# Fitting a helical minibinder to a phage-related protein from Aromatoleum aromaticum

This site on a phage-related protein from Aromatoleum aromaticum posed a problem of mixed chemistry. Phenylalanines, leucines and a methionine lay among arginines, glutamines and exposed strand backbone, so a binder had to cover greasy surface without stranding the polar groups beside it.

Target sequence: MAAGRDLTNYQTTLIIGQMKTLRFVGSSLDDLQDFPADARRAAGFELFAVQRGLMPTDFKPMLAVGPGAYEIRLHVLGEWRVIYVARFEDAVYVLHAFQKKTQKTPKQDIELAARRYKQIGDRT

Starting minibinder, 75 residues: SLEELYKEVLEILKEQIKKYEKRLKELENDKNADKQELKEVKWSLQMYKDTYEDLEKKMKKGIKIPKPFYTEGSD

Folding the sequences together gives this model.
């Protein structure tokens, strides 16, 4: 990729825009709506970037959830996480949204996201 | 430039808002509308409006938006 002026991959990606629809698996929309307003707005900004084929500002691969799953890491008025997958051509799928708490292990959240991941391909 | 990037992103958001407003009207006029799709369209519409407002404020204040990791690819 060329440096960002003439052949800018960033601007070209934004303009060409692989704008995937957002879909919310299970109750993940409700999970996200429970975020405080500032965290919810930050999550929306990051998800909009993902819809355009870009990576979030701060993220972690979530291989235990499934291929192509990532965790958006938000640090606005606390620690918030949004797990999504964008490798499917039809949509960006939001799988889970939660506050990371000091006593709560991420295994429960990973397992929920993994179950919802399987639902994307399950029309049976 | 950063200002040009903001303007391009704002234009994309305007187009998404128009698209989702139209889809919302279609769903509200359809008595068999999928309730989950209705919720998702409403949420996405509000998200695009909120993002538009947030970017507009940041552009007016000169507050930098952190670039995602793809800026290394722009090098």
């Amino acid at each position: 990729m060329a440096a960002g002026r003439d052949l800018t991959n960033y601007q070209t990606t934004l303009i060409i825009g692989q704008m995937k629809t957002l879909r919310f698996v299970g109750s993940s929309l409700d999970d996200l709506q429970d975020f405080p307003a500032d965290a919810r707005r930050a999550a929306g900004f990051e998800l909009f970037a993902v819809q355009r084929g870009l990576m979030p500002t701060d993220f972690k691969p979530m291989l235990a959830v499934g291929p192509g799953a990532y965790e958006i890491r938000l640090h606005v008025l606390g620690e918030w996480r949004v797990i999504y997958v964008a490798r499917f051509e039809d949509a960006v799928y939001v799988l889970h949204a939660f506050q990371k708490k000091t006593q709560k292990t991420p295994k429960q959240d990973i397992e929920l996201a993994a179950r919802r991941y399987k639902q994307i391909g399950d029309r049976t | 430039s950063l200002e040009e990037l903001y303007k391009e992103v704002l234009e994309i958001l305007k187009e998404q808002i128009k698209k989702y407003e139209k889809r919302l009207k279609e769903l509200e006029n359809d008595k068999n509308a999928d309730k989950q799709e209705l919720k998702e369209v409403k949420w996405s519409l509000q998200m695009y409006k909120d993002t538009y407002e947030d970017l507009e404020k940041k552009m007016k204040k000169g507050i930098k938006i952190p670039k995602p990791f793809y800026t290394e690819g722009s090098d």

All structures and outcomes here were computed from predicted complexes and their interfaces, and none was measured.

In the starting model, the binder's first helix laid V9, I12 and L13 against target F48. Its second helix ran from E40 and W43, beside target F24, through M47 and Y48 to D50 and E53, which paired with target R41. Each mutant was made from the best design so far, the parent, and compared with it.

## E40K and M47H

Predicted affinity after E40K and M47H stood far below that of the parent. Binder E40 had lain against target R23 and F24, hydrogen bonding to the F24 backbone, while binder M47 covered target L22 and G44. The mutant could not be placed reliably. Losing a hydrogen-bond acceptor or putting a polar ring into a nonpolar contact could each have been responsible.

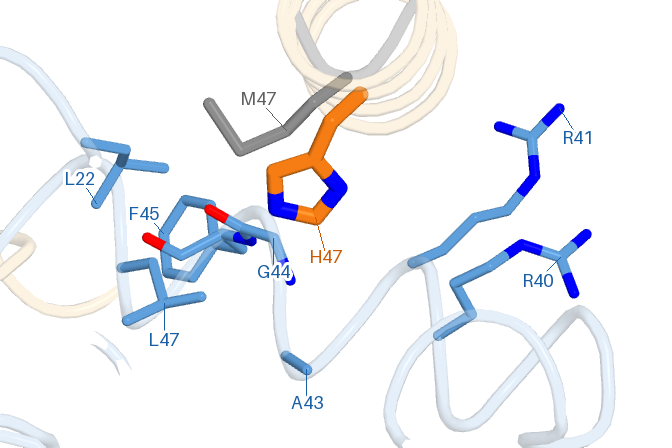
M47H laid onto the parent's pose near target L22, G44 and L47, with the old side chain gray, the new one orange and target residues blue. Throughout, dashed lines are the polar contacts of just the one model drawn; the text follows the consensus of the predictions, so the two can differ.

## L13Y and Y48E

The predicted outcome of L13Y and Y48E was a large loss of binding. Both original side chains had rested on target F48, and binder Y48 also hydrogen bonded to target Q51. No trustworthy pose emerged. A carboxylate probably suited that aromatic surface poorly, although the bulkier residue at binder position 13 may also have interfered.

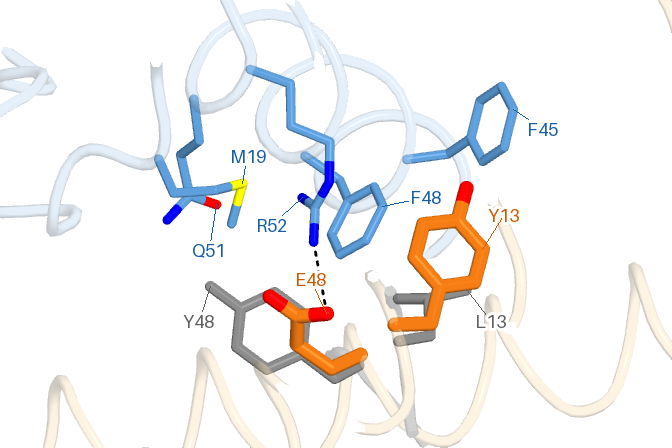
Y48E and L13Y beside target M19, F45, F48 and Q51.

## V9L

Where V9L was made, the modelled affinity climbed. Valine in the first helix had contacted target F48, whereas leucine reached lightly to both target L14 and F48, and binder L5 gained a contact with target Q11. The longer side chain may have seated the helix better across this hydrophobic patch. This mutant became the parent.

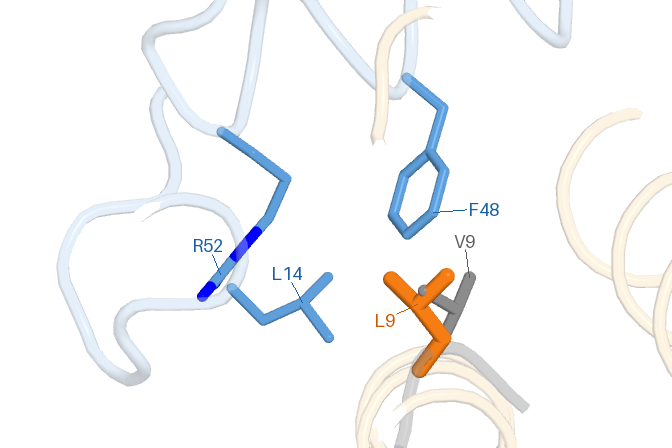
V9L among target L14, F48 and R52.

## Q36K and E53I

For predicted engagement of the target, Q36K with E53I was a loss. In the second helix, K36 kept the glutamine's hydrogen bond to the target F24 backbone and added one to target G26, while I53 gave up a glancing contact with target R41. The binder shifted, and its D50 packing and D54 salt bridge with that arginine disappeared. The extra hydrogen bond apparently could not offset the rearrangement, though neither mutation could be blamed alone.

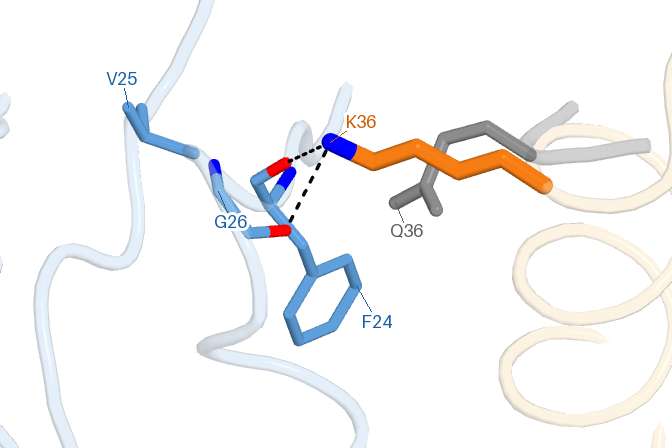
Q36K alongside target F24, V25 and G26.

## D54R and D75R

Computed affinity after D54R and D75R stood level with the parent's. Binder position 54 traded its salt bridge to target R41 for packing against target F45, and the terminal residue no longer held a like charge near target D6. In the shifted pose, binder L9 reached target R52, but binder D50 lost its salt bridge and L5 left target Q11. Gains and losses may have cancelled, and the parent was retained.

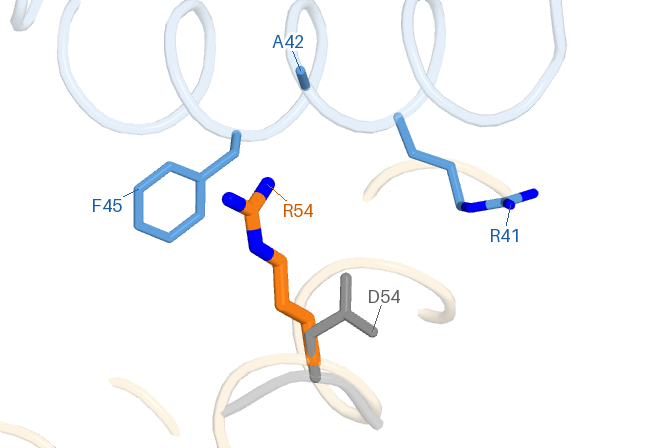
D54R near target R41, A42 and F45.

## P68Q

P68Q gave no real change in predicted binding. The proline, in the binder's tail, had rested against target F45 and A49, and glutamine instead hydrogen bonded to target T57. The helices picked up contacts with target L14, L47 and Q51 and lost one with Q11, apparently to no net benefit.

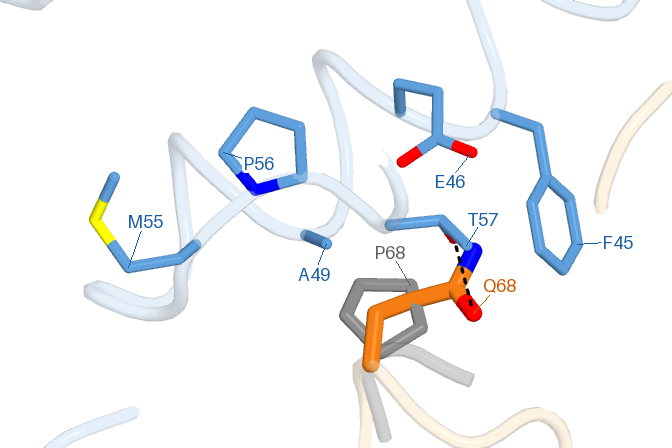
P68Q with target F45, A49 and T57.

## F69Y

With F69Y, the expected affinity was preserved. This tail phenylalanine had touched target L14, F45, F48, A49 and L54, of which tyrosine kept only L54. That so much packing could go without penalty suggested that the tail's modelled contacts contributed little.

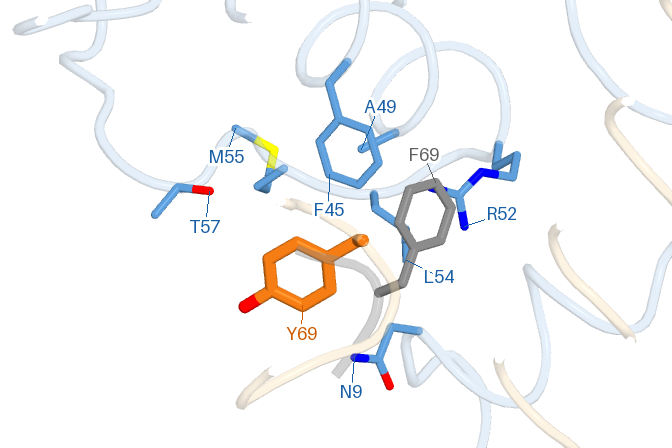
F69Y near target F45, A49 and L54.

## K67S

The outcome of K67S for modelled engagement was essentially no change. Serine stayed against target T57, as lysine had, and added a backbone hydrogen bond to it. Such a bond may be worth little in a loop, where water competes for it. None of these tail mutations was carried forward.

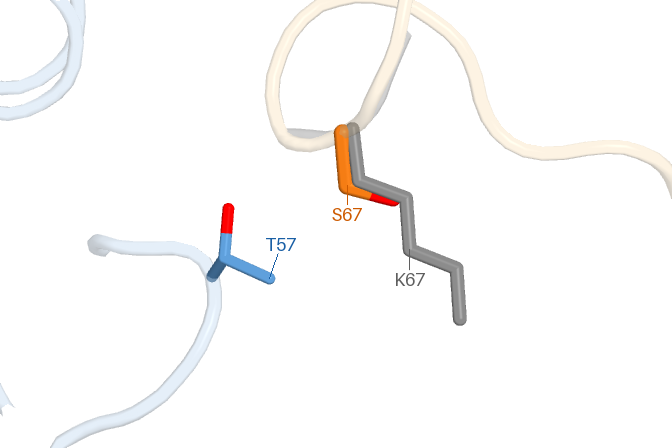
K67S beside target T57.

## L13F

Predicted affinity after L13F fell far below the parent's. Leucine had contacted target F48, and phenylalanine reached target F45 as well, but the binder moved. Its M47 gained target R41, while its Q36 lost the backbone hydrogen bond to target F24 and its L5 and D50 lost their packing. The ring seemed too bulky to fit without displacing the helices, which could also have applied to the earlier tyrosine.

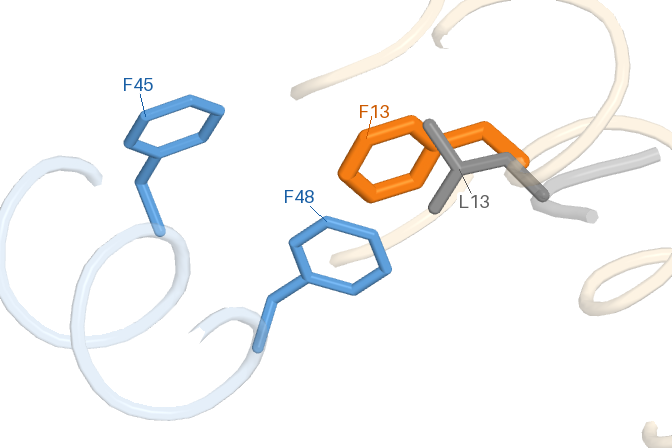
L13F against target F45 and F48.

## S1N and E8A

The computed outcome of S1N and E8A was no real change in binding. Neither serine nor asparagine at the binder's amino terminus engaged the target steadily, and alanine removed only a faint contact between binder E8 and target L14. Binder L5 again left target Q11. Both mutated positions looked peripheral, and the parent stayed.

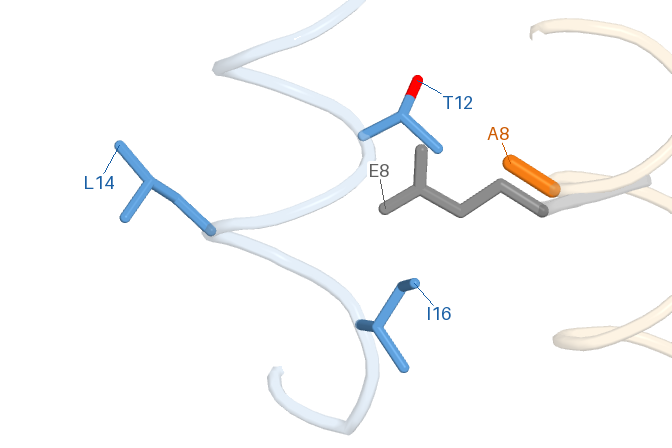
E8A near target T12, L14 and I16.

## S1W and Y48I

Where S1W and Y48I were made, predicted affinity dropped steeply. Binder S1 had no stable partner, whereas Y48 had spanned target M19 and F48 and hydrogen bonded to target Q51. The mutant's placement was too uncertain to read. Isoleucine, short and unable to form that bond, was the likelier cause, although the tryptophan could not be excluded.

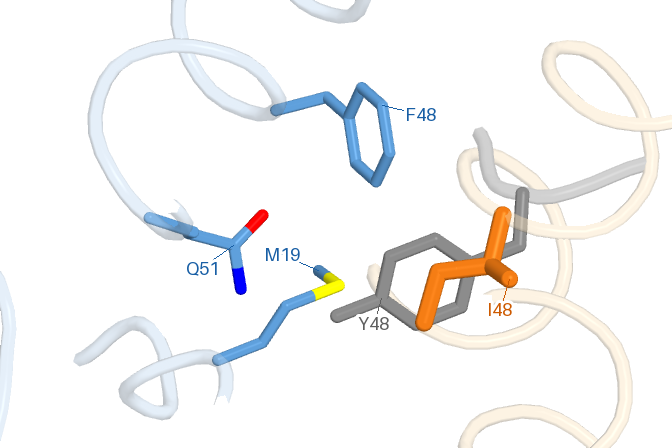
Y48I with target M19, F48 and Q51.

## Y48L and D75K

For modelled engagement, Y48L with D75K was a large loss. Leucine retained target F48 but neither M19 nor Q51, and the terminal lysine found no lasting partner. As the pose changed, binder I12 met target I15, and binder D54 left target R41 for F45. Since a positive residue at position 75 had been tolerated earlier, the result suggested that hydrophobicity alone could not replace the tyrosine.

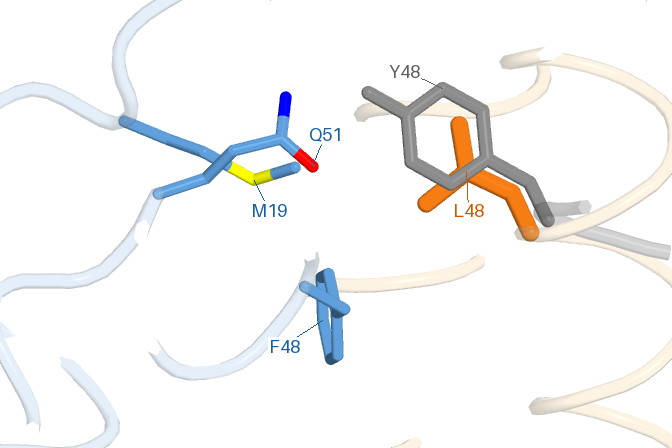
Y48L with target M19, F48 and Q51.

## S1A and L5M

Expected affinity after S1A and L5M stood below the parent's. Binder position 1 remained free of steady contacts. L5, early in the first helix, had leaned on target Y10 and Q11, but methionine held neither and the binder shifted. The more flexible chain may have anchored this end less well, though losing Q11 was no explanation in itself, since neutral mutants had lost it too.

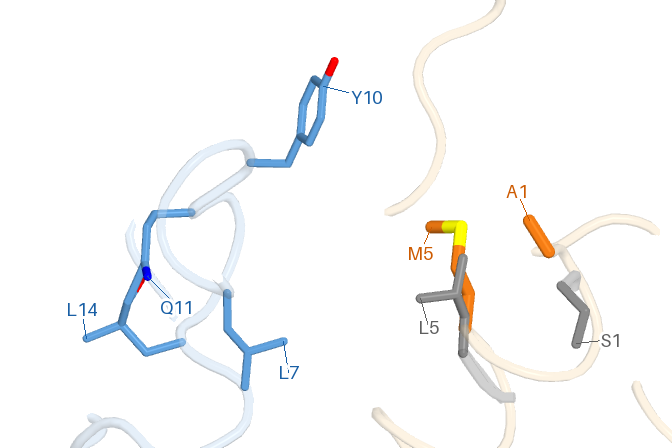
L5M and S1A near target L7, Y10, Q11 and L14.

## Y48H and D50T

Y48H and D50T brought a loss of predicted binding. Histidine only grazed the tyrosine's partners, target M19, F48 and Q51, without the hydrogen bond. Threonine stayed against target R41 but could not form the aspartate's salt bridge. Either could have contributed. The loss was milder than in the earlier Y48 mutants, perhaps because a flat ring preserved some of the original fit.

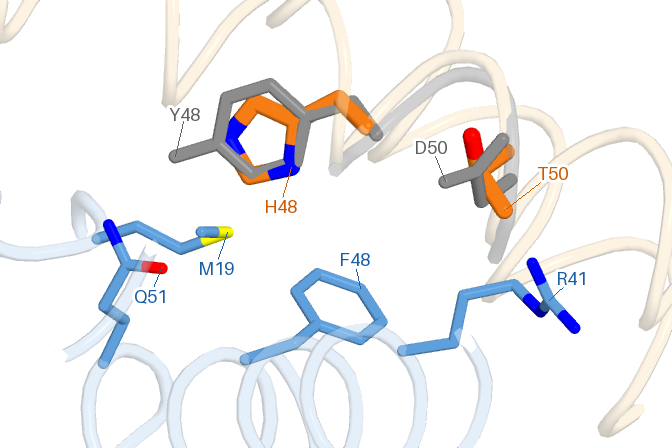
Y48H and D50T with target M19, R41, F48 and Q51.

## E8K

With E8K, the computed affinity held steady. Glutamate had brushed target L14, and lysine brushed target I15 instead. Together with the earlier alanine, this charge reversal implied that binder position 8 lay at the rim, where charge mattered little. The parent was kept.

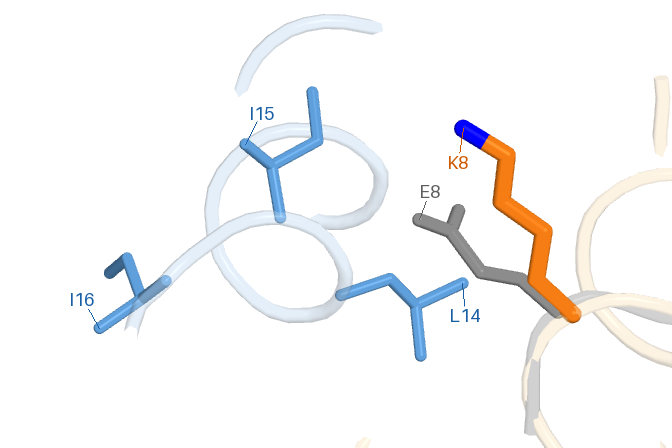
E8K beside target L14, I15 and I16.

## Y48R

The outcome of Y48R for predicted engagement was a large loss. Arginine still lay against target F48 and hydrogen bonded to target Q51, but it missed target M19. The binder moved, separating its L5 from target Q11 and its L55 from target F45. This lone mutation isolated position 48, and suggested that a flexible, charged chain could mimic some of tyrosine's contacts without supplying its shape.

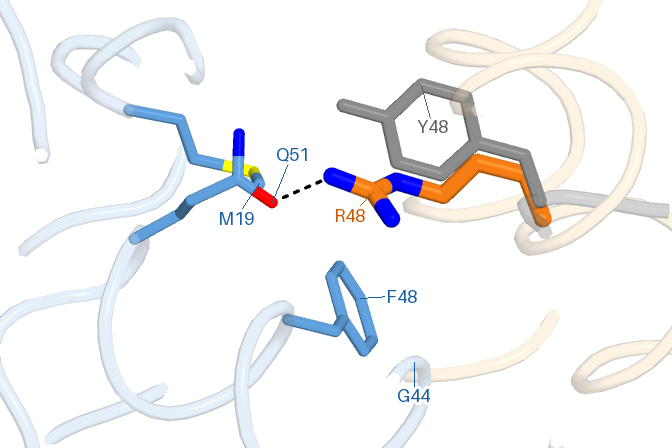
Y48R among target M19, G44, F48 and Q51.

## W43F and T71P

Modelled affinity after W43F and T71P stood above the parent's. In the second helix, phenylalanine kept the tryptophan's contacts with target F24, L29, L32 and Q33, and exchanged target L22 for R40. Binder position 71 had no persistent contact before or after. The smaller ring may have fitted the pocket better, or proline may have restrained the tail, and the two effects were not separated. Both mutations joined V9L in the new parent.

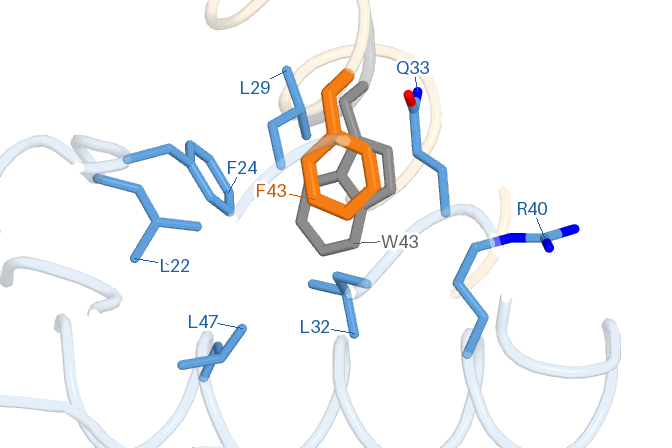
W43F among target L22, F24, L29, L32, Q33 and R40.

## Y20L

Y20L produced no real change in expected binding. This first-helix tyrosine had only skimmed target T21, and leucine made no consistent contact. The ring appeared dispensable here, but the mutation was not adopted.

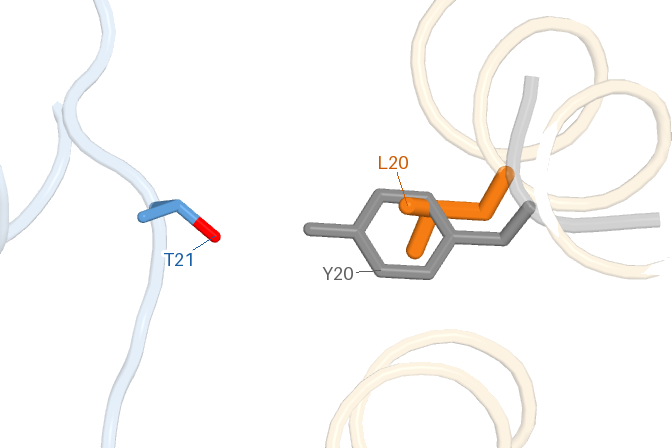
Y20L near target T21.

## P68Q and E72P

Where P68Q and E72P were made, predicted affinity was preserved. Neither tail position engaged the target steadily in this parent. Q68 came lightly against target L54, P72 remained free, and a shift in pose brought binder I12 onto target I15. These differences seemed to count for little, and the parent stood.

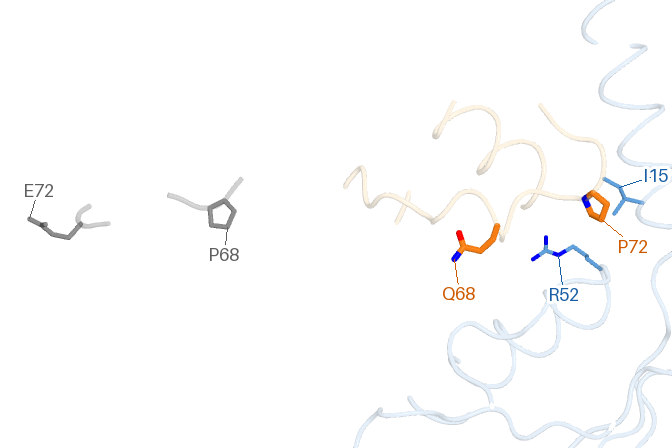
P68Q and E72P with target I15 and R52, the parent laid onto the new pose.

## The final design and what the target wanted

The best design carried V9L, W43F and T71P. It was predicted to bind far better than the starting design, and its interface was modelled with confidence.

Final sequence: SLEELYKELLEILKEQIKKYEKRLKELENDKNADKQELKEVKFSLQMYKDTYEDLEKKMKKGIKIPKPFYPEGSD

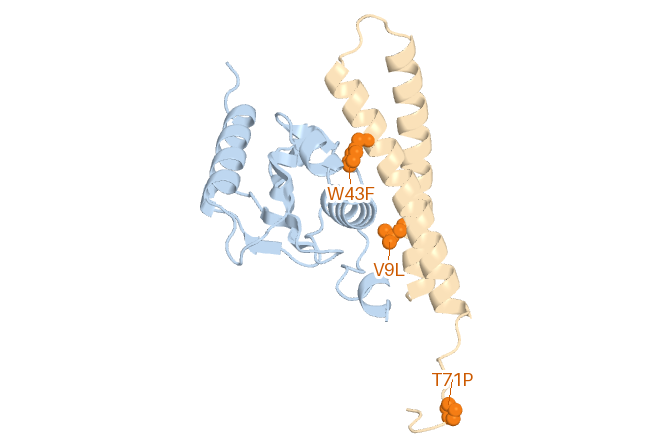
The whole final complex, with the target pale blue, the binder pale orange and the side chains changed by V9L, W43F and T71P as orange spheres.

The predictions favored a closely sized hydrophobic face around target L14, M19 and F48. On the binder this meant leucine at positions 9 and 13, alongside I12, and tyrosine at 48, whose ring covered target M19 and F48 while it hydrogen bonded to target Q51. Every mutant lacking that tyrosine fared worse, as did both with an aromatic ring at 13. At the pocket formed by target F24, L29 and L32, the favored design had phenylalanine at 43, tested only together with proline at 71.

Around this core, the favored design kept binder Q36 and E40 as hydrogen-bond partners for the target F24 backbone, and nonpolar M47 over target L22 and G44. Lysine at 40 combined with histidine at 47 was strongly disfavored. Binder D50, E53 and D54 supplied acidic partners for target R41, although one mutant lost salt bridges there without a net predicted cost. Leucine at 5 appeared worth keeping, whereas positions 8 and 20 and much of the tail tolerated change. Overall, the predictions favored preserving the fit of both helices, and avoiding extra bulk or charge against target F48, over simply adding contacts.